Mutating a minibinder against a Flavobacteriales protein tyrosine phosphatase

The target is a protein tyrosine phosphatase from Flavobacteriales.

Target sequence: MKRILVVCLGNICRSPIGEGLLKYHATKNDLQIHVESAGTSGWHQGEKADPRSIEVMRGHGHNITNQRSRVLVASDLHTFDYILVMDSQNLIDVNGIGAGTARVERFVNGQDVPDPYHGGAAGFEQVYSMIDDAARKWVKTWSKT

Starting binder sequence: MLGDLSNEEVIRIYRTLFREWWAAVDATGSWESPEAQRAHRAIFPYLDELIRRYLAEKRAAAQ

A model of the two together, with the target as the first chain:
């Protein structure tokens, strides 16, 4: 069973969507995975996801209201098989923690997922769409191995 | 000035404003309500400062 950690800066806007969509697509494809999410900062430790992330997920039929933010810790680099980050800065920050056994890659191949914090509904729909597409691809890849 | 506050003070204020943002969304039922929008915008200077300090710290650590 693969263990997946989804990472962004604050663990309130982007990585909660990634966690929810990986879980959804894995279940839909009868794939057993363990998924968590975390932030490279601890500013939101213990807080709910952003209301806009909860709303965009709800609008697409998903419930992430029970998620709580946490900071990424060094042991995560050894306990997860994949650490999937939202942008290039996240990638730098995770690699800067030190060596581990996890594969550290961007969630969306070849692209940064933009931070939607200052945006409105359209920005969150764009982020949702990018993450949903990538989550489908990850689950397909893991279903073949 | 905001730039004179310690990291701990900026984080504390930011978290208070984030919780007020959530409270406004809960009270009005919509993050798009005028009350929720005002609470959200109040966060911007503090979040922007935290991000600026975070990136500066990461660049310094990489030297």

All structures and outcomes here are computed, not measured in the lab.

1. Q: What do R15D, L47F and I51Q do to the starting binder? A: They are predicted to impair binding severely. R15, on the binder's first helix, forms a salt bridge with target E47 and hydrogen bonds to the target backbone at W43 and Q45. Aspartate loses these and puts a negative charge near that glutamate, a likely source of trouble. On the second helix, F47 adds contact with target H118, while Q51 loses target W43. The starting design remains the incumbent, the best so far.

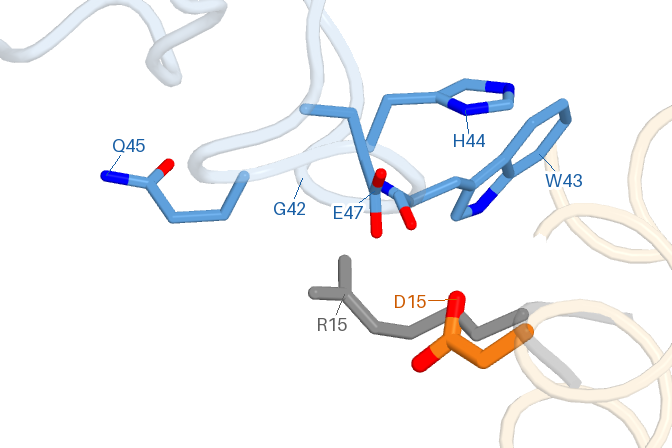
R15D, with the old side chain in gray, the new one in orange, and target residues including W43, Q45 and E47 in blue. Here and below, any dashes link polar atoms that lie close in one sampled model; the text follows the consensus of the predictions, so the two can differ.

2. Q: How does a mutant with F44L and L47H, both on the second helix, fare? A: It outperforms the starting design in silico. Leucine at 44 rests against target Y117 and H118, as the phenylalanine does. Histidine at 47 stays on target Y117 but gives up target W43. With no new contact, the reason for the gain is unclear. This mutant becomes the incumbent, and both mutations carry forward.

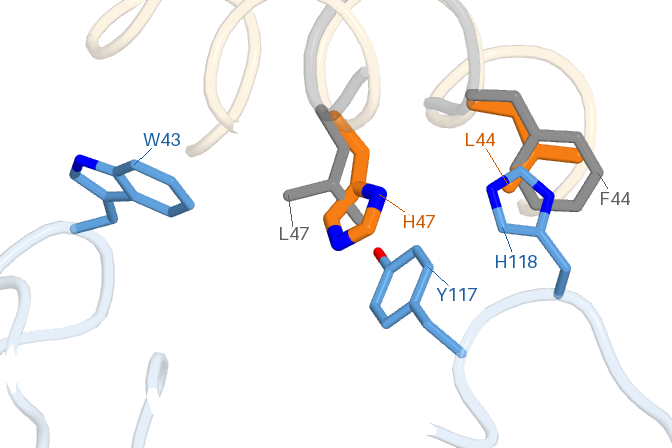
F44L and L47H beside target W43, Y117 and H118.

3. Q: What happens with R15T, D48P and I51K? A: The mutant underperforms in silico and is dropped. T15 only grazes target W43, losing the arginine's salt bridge and backbone hydrogen bonds. P48 trades a hydrogen bond to target H118 for simple packing, and proline may also strain the second helix. K51 finds a salt bridge with target D115 but leaves target W43, and the new charge pair apparently cannot cover the losses.

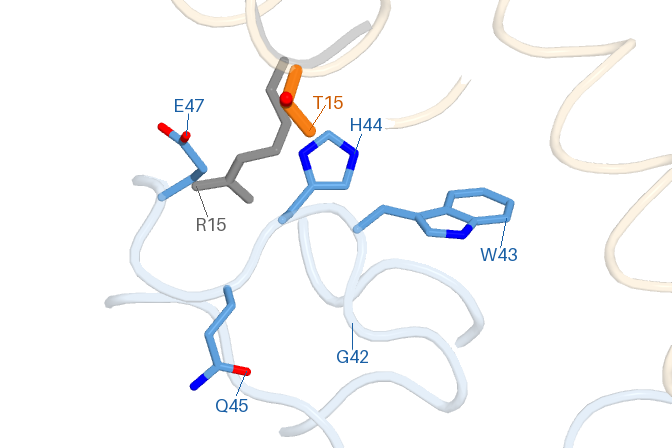
R15T with target W43, Q45 and E47.

4. Q: And V25I, H47Q and L55A? A: This set is predicted to impair binding sharply, so the incumbent stays. I25 still meets target P51 and Q47 still meets target Y117, but A55 no longer reaches target Q89. Elsewhere, binder W22 and H40 lose their hydrogen bonds to the target backbone, and binder I51 leaves target L9. The damage may come from small displacements across the interface, with no single mutation clearly responsible.

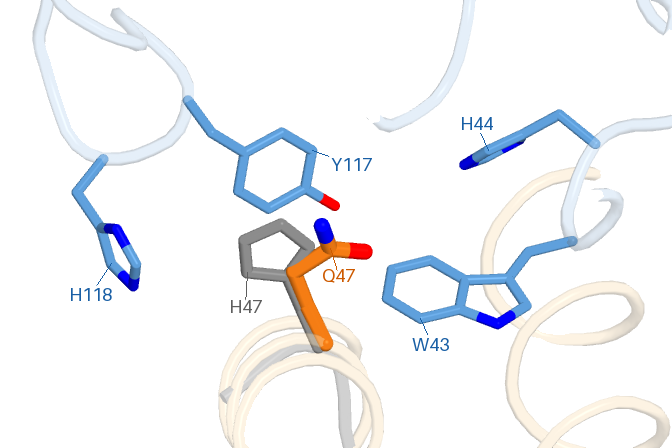
H47Q among target W43, H44, Y117 and H118.

5. Q: What is the effect of F18R, D48S and Y54R? A: Predicted binding is essentially unchanged. R18, on the first helix, gives up packing against target I12 but forms salt bridges with target E47 and D50. R54, on the second, keeps the tyrosine's target partners L9, T40 and W43, and pairs its charge with target D93. Meanwhile, S48 loses the hydrogen bond to target H118, and binder W22 and H40 lose theirs to the target backbone. Gains and losses plausibly cancel, and the mutations are not kept.

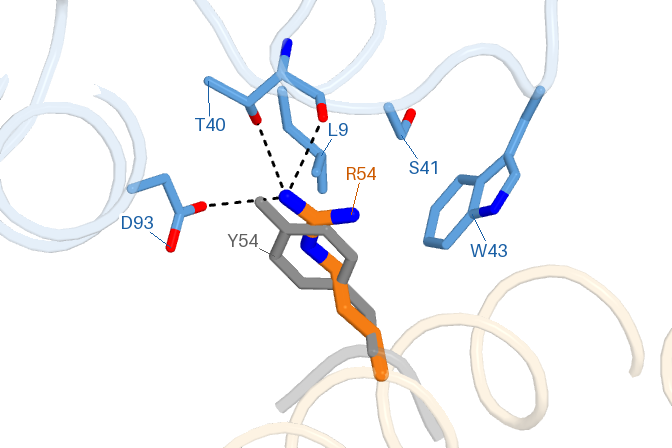
Y54R with target L9, T40, W43 and D93.

6. Q: How do the aromatic swaps W22F, W31F and Y54H turn out? A: The mutant underperforms by a wide margin in silico and is discarded. F22 preserves packing against target K48, P51 and I54, but lacks the indole NH that bonds to the backbone of target A49. In the binder's loop, F31 loses target G120. H54 keeps a hydrogen bond to target D93 but not to T40. Together, these changes suggest that ring size and polar groups matter beyond aromatic character.

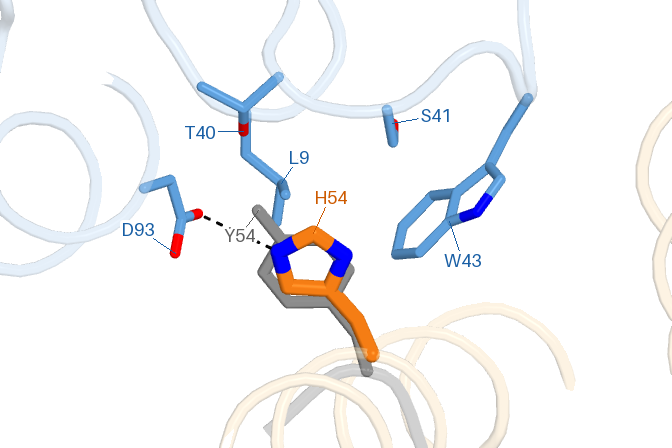
Y54H alongside target L9, T40, W43 and D93.

7. Q: What about R15G, L55R and K58R? A: They are predicted to impair binding, and the incumbent stands. Far along the second helix, binder R58 turns a packing contact with target D93 into a salt bridge, while R55 loses target Q89. G15 has no side chain to pair with target E47 or reach the neighboring backbone. That loss, perhaps compounded by glycine's tendency to loosen helices, is a reasonable explanation.

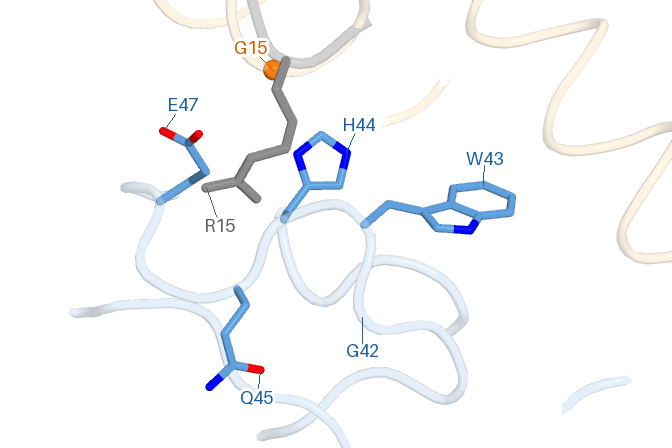
R15G near target W43, Q45 and E47.

8. Q: Where do R15W, I51F and L55N leave the design? A: In silico, it underperforms heavily, so none is retained. W15 keeps a hydrogen bond to the backbone of target W43 and lies against target E47, but loses the salt bridge and the bond to target Q45. F51 has the same partners as isoleucine, and N55 lets go of target Q89. Binder I11, H40 and I43 also lose contacts, so the bulkier rings may disturb how the helices sit.

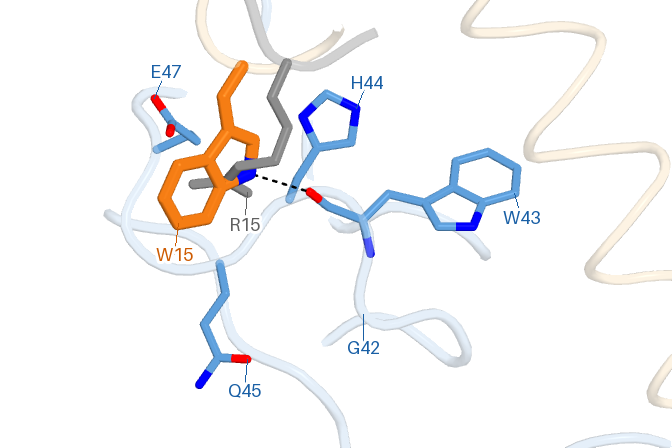
R15W beside target W43, Q45 and E47.

9. Q: What follows from Y14E, W22F and W31E? A: The combination is predicted to impair binding greatly. In the incumbent, Y14 lies against target W43 and H44, W22 covers target K48, P51 and I54, and W31 covers target R52, E55, G120 and A121. None of the replacements holds a stable contact, and the binder shifts on the target. Changing so much aromatic surface at once probably removes what positions it. The incumbent is unchanged.

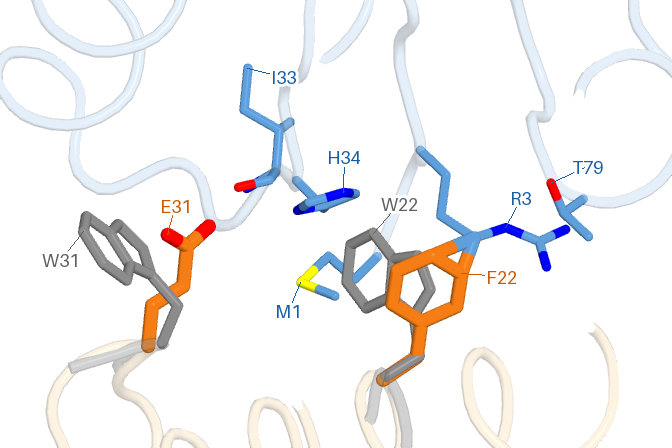
W22F and W31E, with the old binder overlaid on the new pose and target M1, R3, I33, H34 and T79 drawn.

10. Q: How does the binder respond to F18Y, W21R and H40F? A: These mutations are predicted to improve binding. Y18 retains the ring's packing against target I12, H44 and E47, and its hydroxyl adds hydrogen bonds to the target backbone at K48, A49 and D50. Nearby, R21 forms a salt bridge with target D50, although it sits close to the positive target R52. On the second helix, F40 gives up hydrogen bonds to target R52 and Y117 but packs against both. The new polar contacts plausibly drive the gain, though no mutation is tested alone. All three join the incumbent.

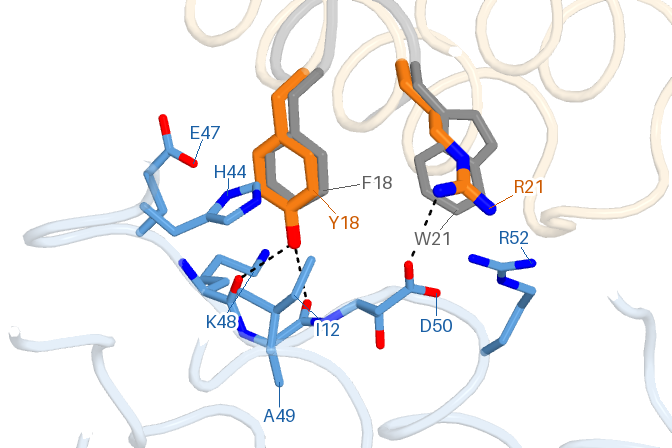
F18Y and W21R with target I12, K48, A49, D50 and R52.

11. Q: What comes of H47T, I51P and L55M on the second helix? A: The mutant markedly underperforms the incumbent in silico and is set aside. T47 adds a hydrogen bond to target Y117, and M55 trades target Q89 for T40, S41 and D93. However, P51 loses target W43, the binder moves, and its R15 loses its hold on the target backbone. Proline may distort the helix enough to affect the other side of the interface.

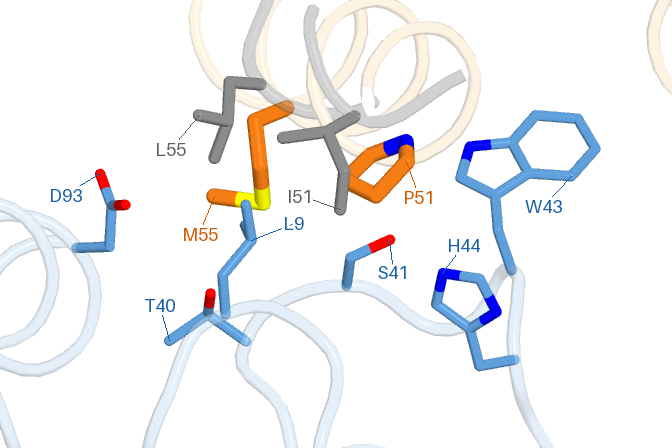
I51P and L55M near target L9, T40, W43 and D93, with the old binder overlaid on the new pose.

12. Q: What do I11V, Y14N and E32R bring? A: This mutant outperforms the incumbent in silico and replaces it. In the binder's loop, E32 has no lasting target contact, whereas R32 forms a salt bridge with target E55, and neighboring W31 gains a hydrogen bond to the same glutamate. On the first helix, V11 keeps target W43, while N14 gives up the tyrosine's packing and hydrogen bond and only brushes target H44. Better charge matching at the loop may outweigh that loss. All three mutations carry forward.

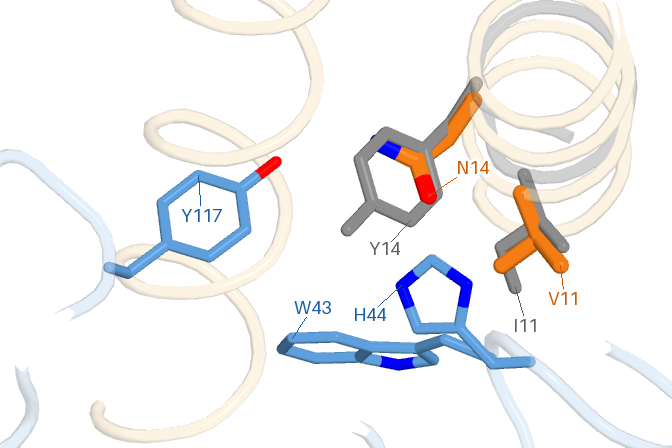
Y14N and I11V with target W43, H44 and Y117.

13. Q: How do R19M, V25F and D48A compare? A: They are predicted to impair binding substantially and are not adopted. Uncharged M19 loses the arginine's salt bridge to target E47, and A48 cannot hydrogen bond to target H118. F25, despite its size, loses the valine's contact with target P51, perhaps because the ring does not fit there. Binder V11 and R15 also stop packing against target W43.

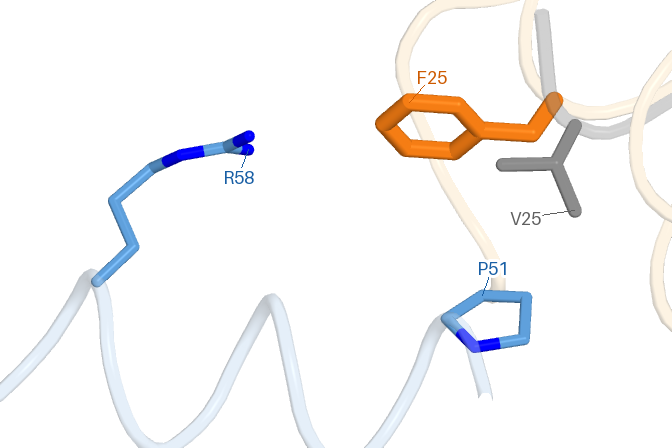
V25F with target P51 and R58.

14. Q: What is the result of W22V, F40D and D48S? A: The mutant underperforms badly in silico, leaving the incumbent in place. V22 loses all of the tryptophan's contacts. D40 might be expected to pair with target R52, yet it hardly reaches it and gives up target Y117. S48 again loses the bond to target H118. Since D48S also appears in the neutral mutant 5, the missing rings are the likelier cause.

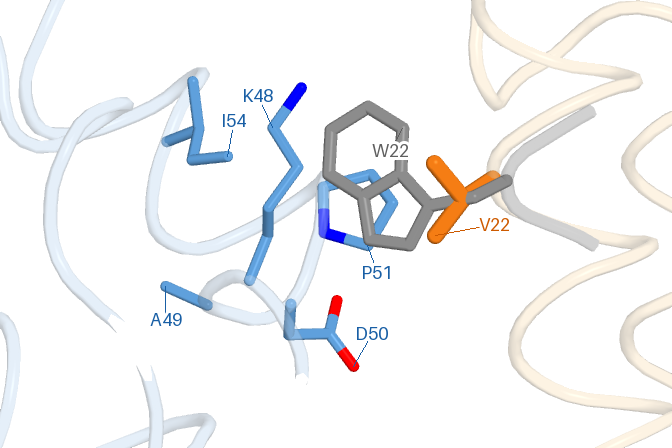
W22V beside target K48, A49, P51 and I54.

15. Q: How do R15Y, Y18L and R19Q play out on the first helix? A: They are predicted to impair binding, so the incumbent holds. Y15 rests against target E47 and Q19 skims it, but neither replaces an arginine's salt bridge. Positions 15 and 18 also lose their hydrogen bonds to the target backbone, and L18 makes only glancing contacts. This target loop seems to need polar partners as well as packing.

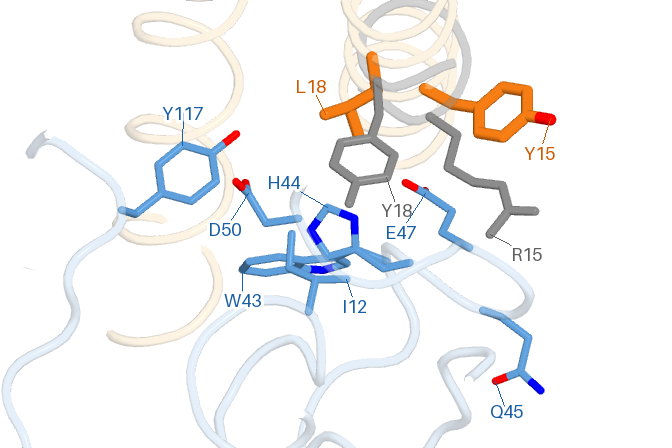
Y18L and R15Y among target I12, W43, H44, E47 and D50.

16. Q: What if Y18L is paired with L44M? A: The pair strongly underperforms in silico and is not kept. L18 just brushes target H44, losing the tyrosine's packing and backbone bonds, and binder W22 loses its bond to target A49. M44 contacts target H118 in place of Y117. Binder R15 and R19 are both present this time, which supports a role for Y18 itself, though L44M may share the blame.

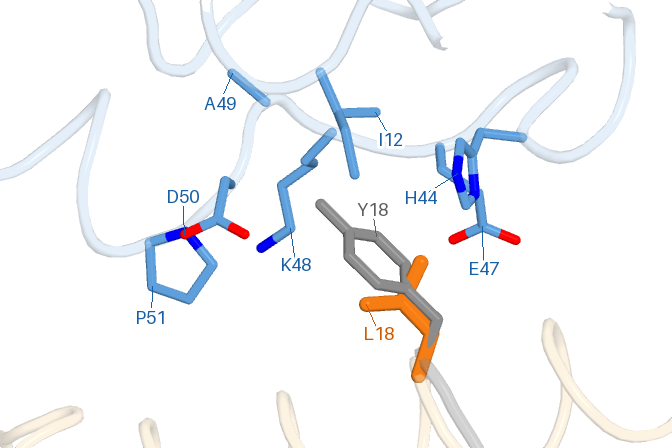
Y18L with target I12, H44, E47, K48, A49 and D50.

The best design overall is mutant 12, which carries I11V, Y14N, F18Y, W21R, E32R, H40F, F44L and L47H. It far outperforms the starting binder in silico, and its interface is predicted with confidence.

Final binder sequence: MLGDLSNEEVVRINRTLYRERWAAVDATGSWRSPEAQRAFRAILPYHDELIRRYLAEKRAAAQ

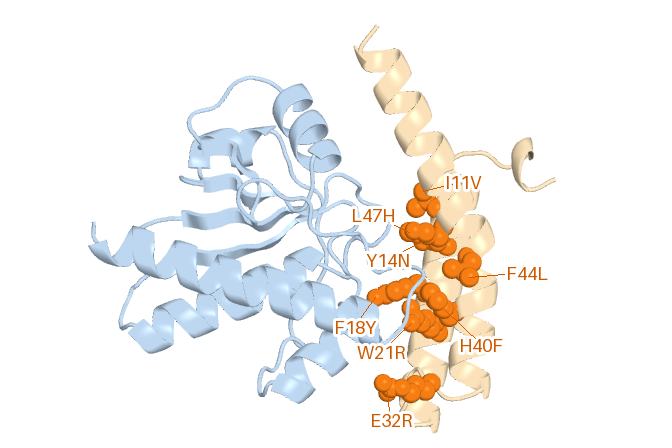
The whole final complex, with the target in pale blue, the binder in pale orange and side chains that differ from the start as orange spheres.

So what does this target want? Because mutations come in groups, each preference is an inference. The predictions favor a first helix that engages the target loop from W43 to D50 through both charge and backbone hydrogen bonds. That means arginines at binder positions 15 and 19 for target E47, a tyrosine at 18 that both packs and bonds, and a tryptophan at 22 that covers target P51 while bonding to A49. Arginines at binder 21 and 32, facing target D50 and E55, also belong to favored combinations.

Around that core, the predictions favor a binder with a compact valine at 25, tryptophan at 31 and phenylalanine at 40, together covering target P51 and R52. Binder L44 and H47 lie against target Y117, while nonpolar V11, L50 and I51 surround target W43. Binder position 54 appears to suit a long side chain that reaches both target T40 and D93, as tyrosine and arginine do.

The predictions disfavor combinations that replace binder R15, put negative charge beside target E47, shrink the tryptophans at 22 and 31, place leucine at 18, or introduce proline into the second helix.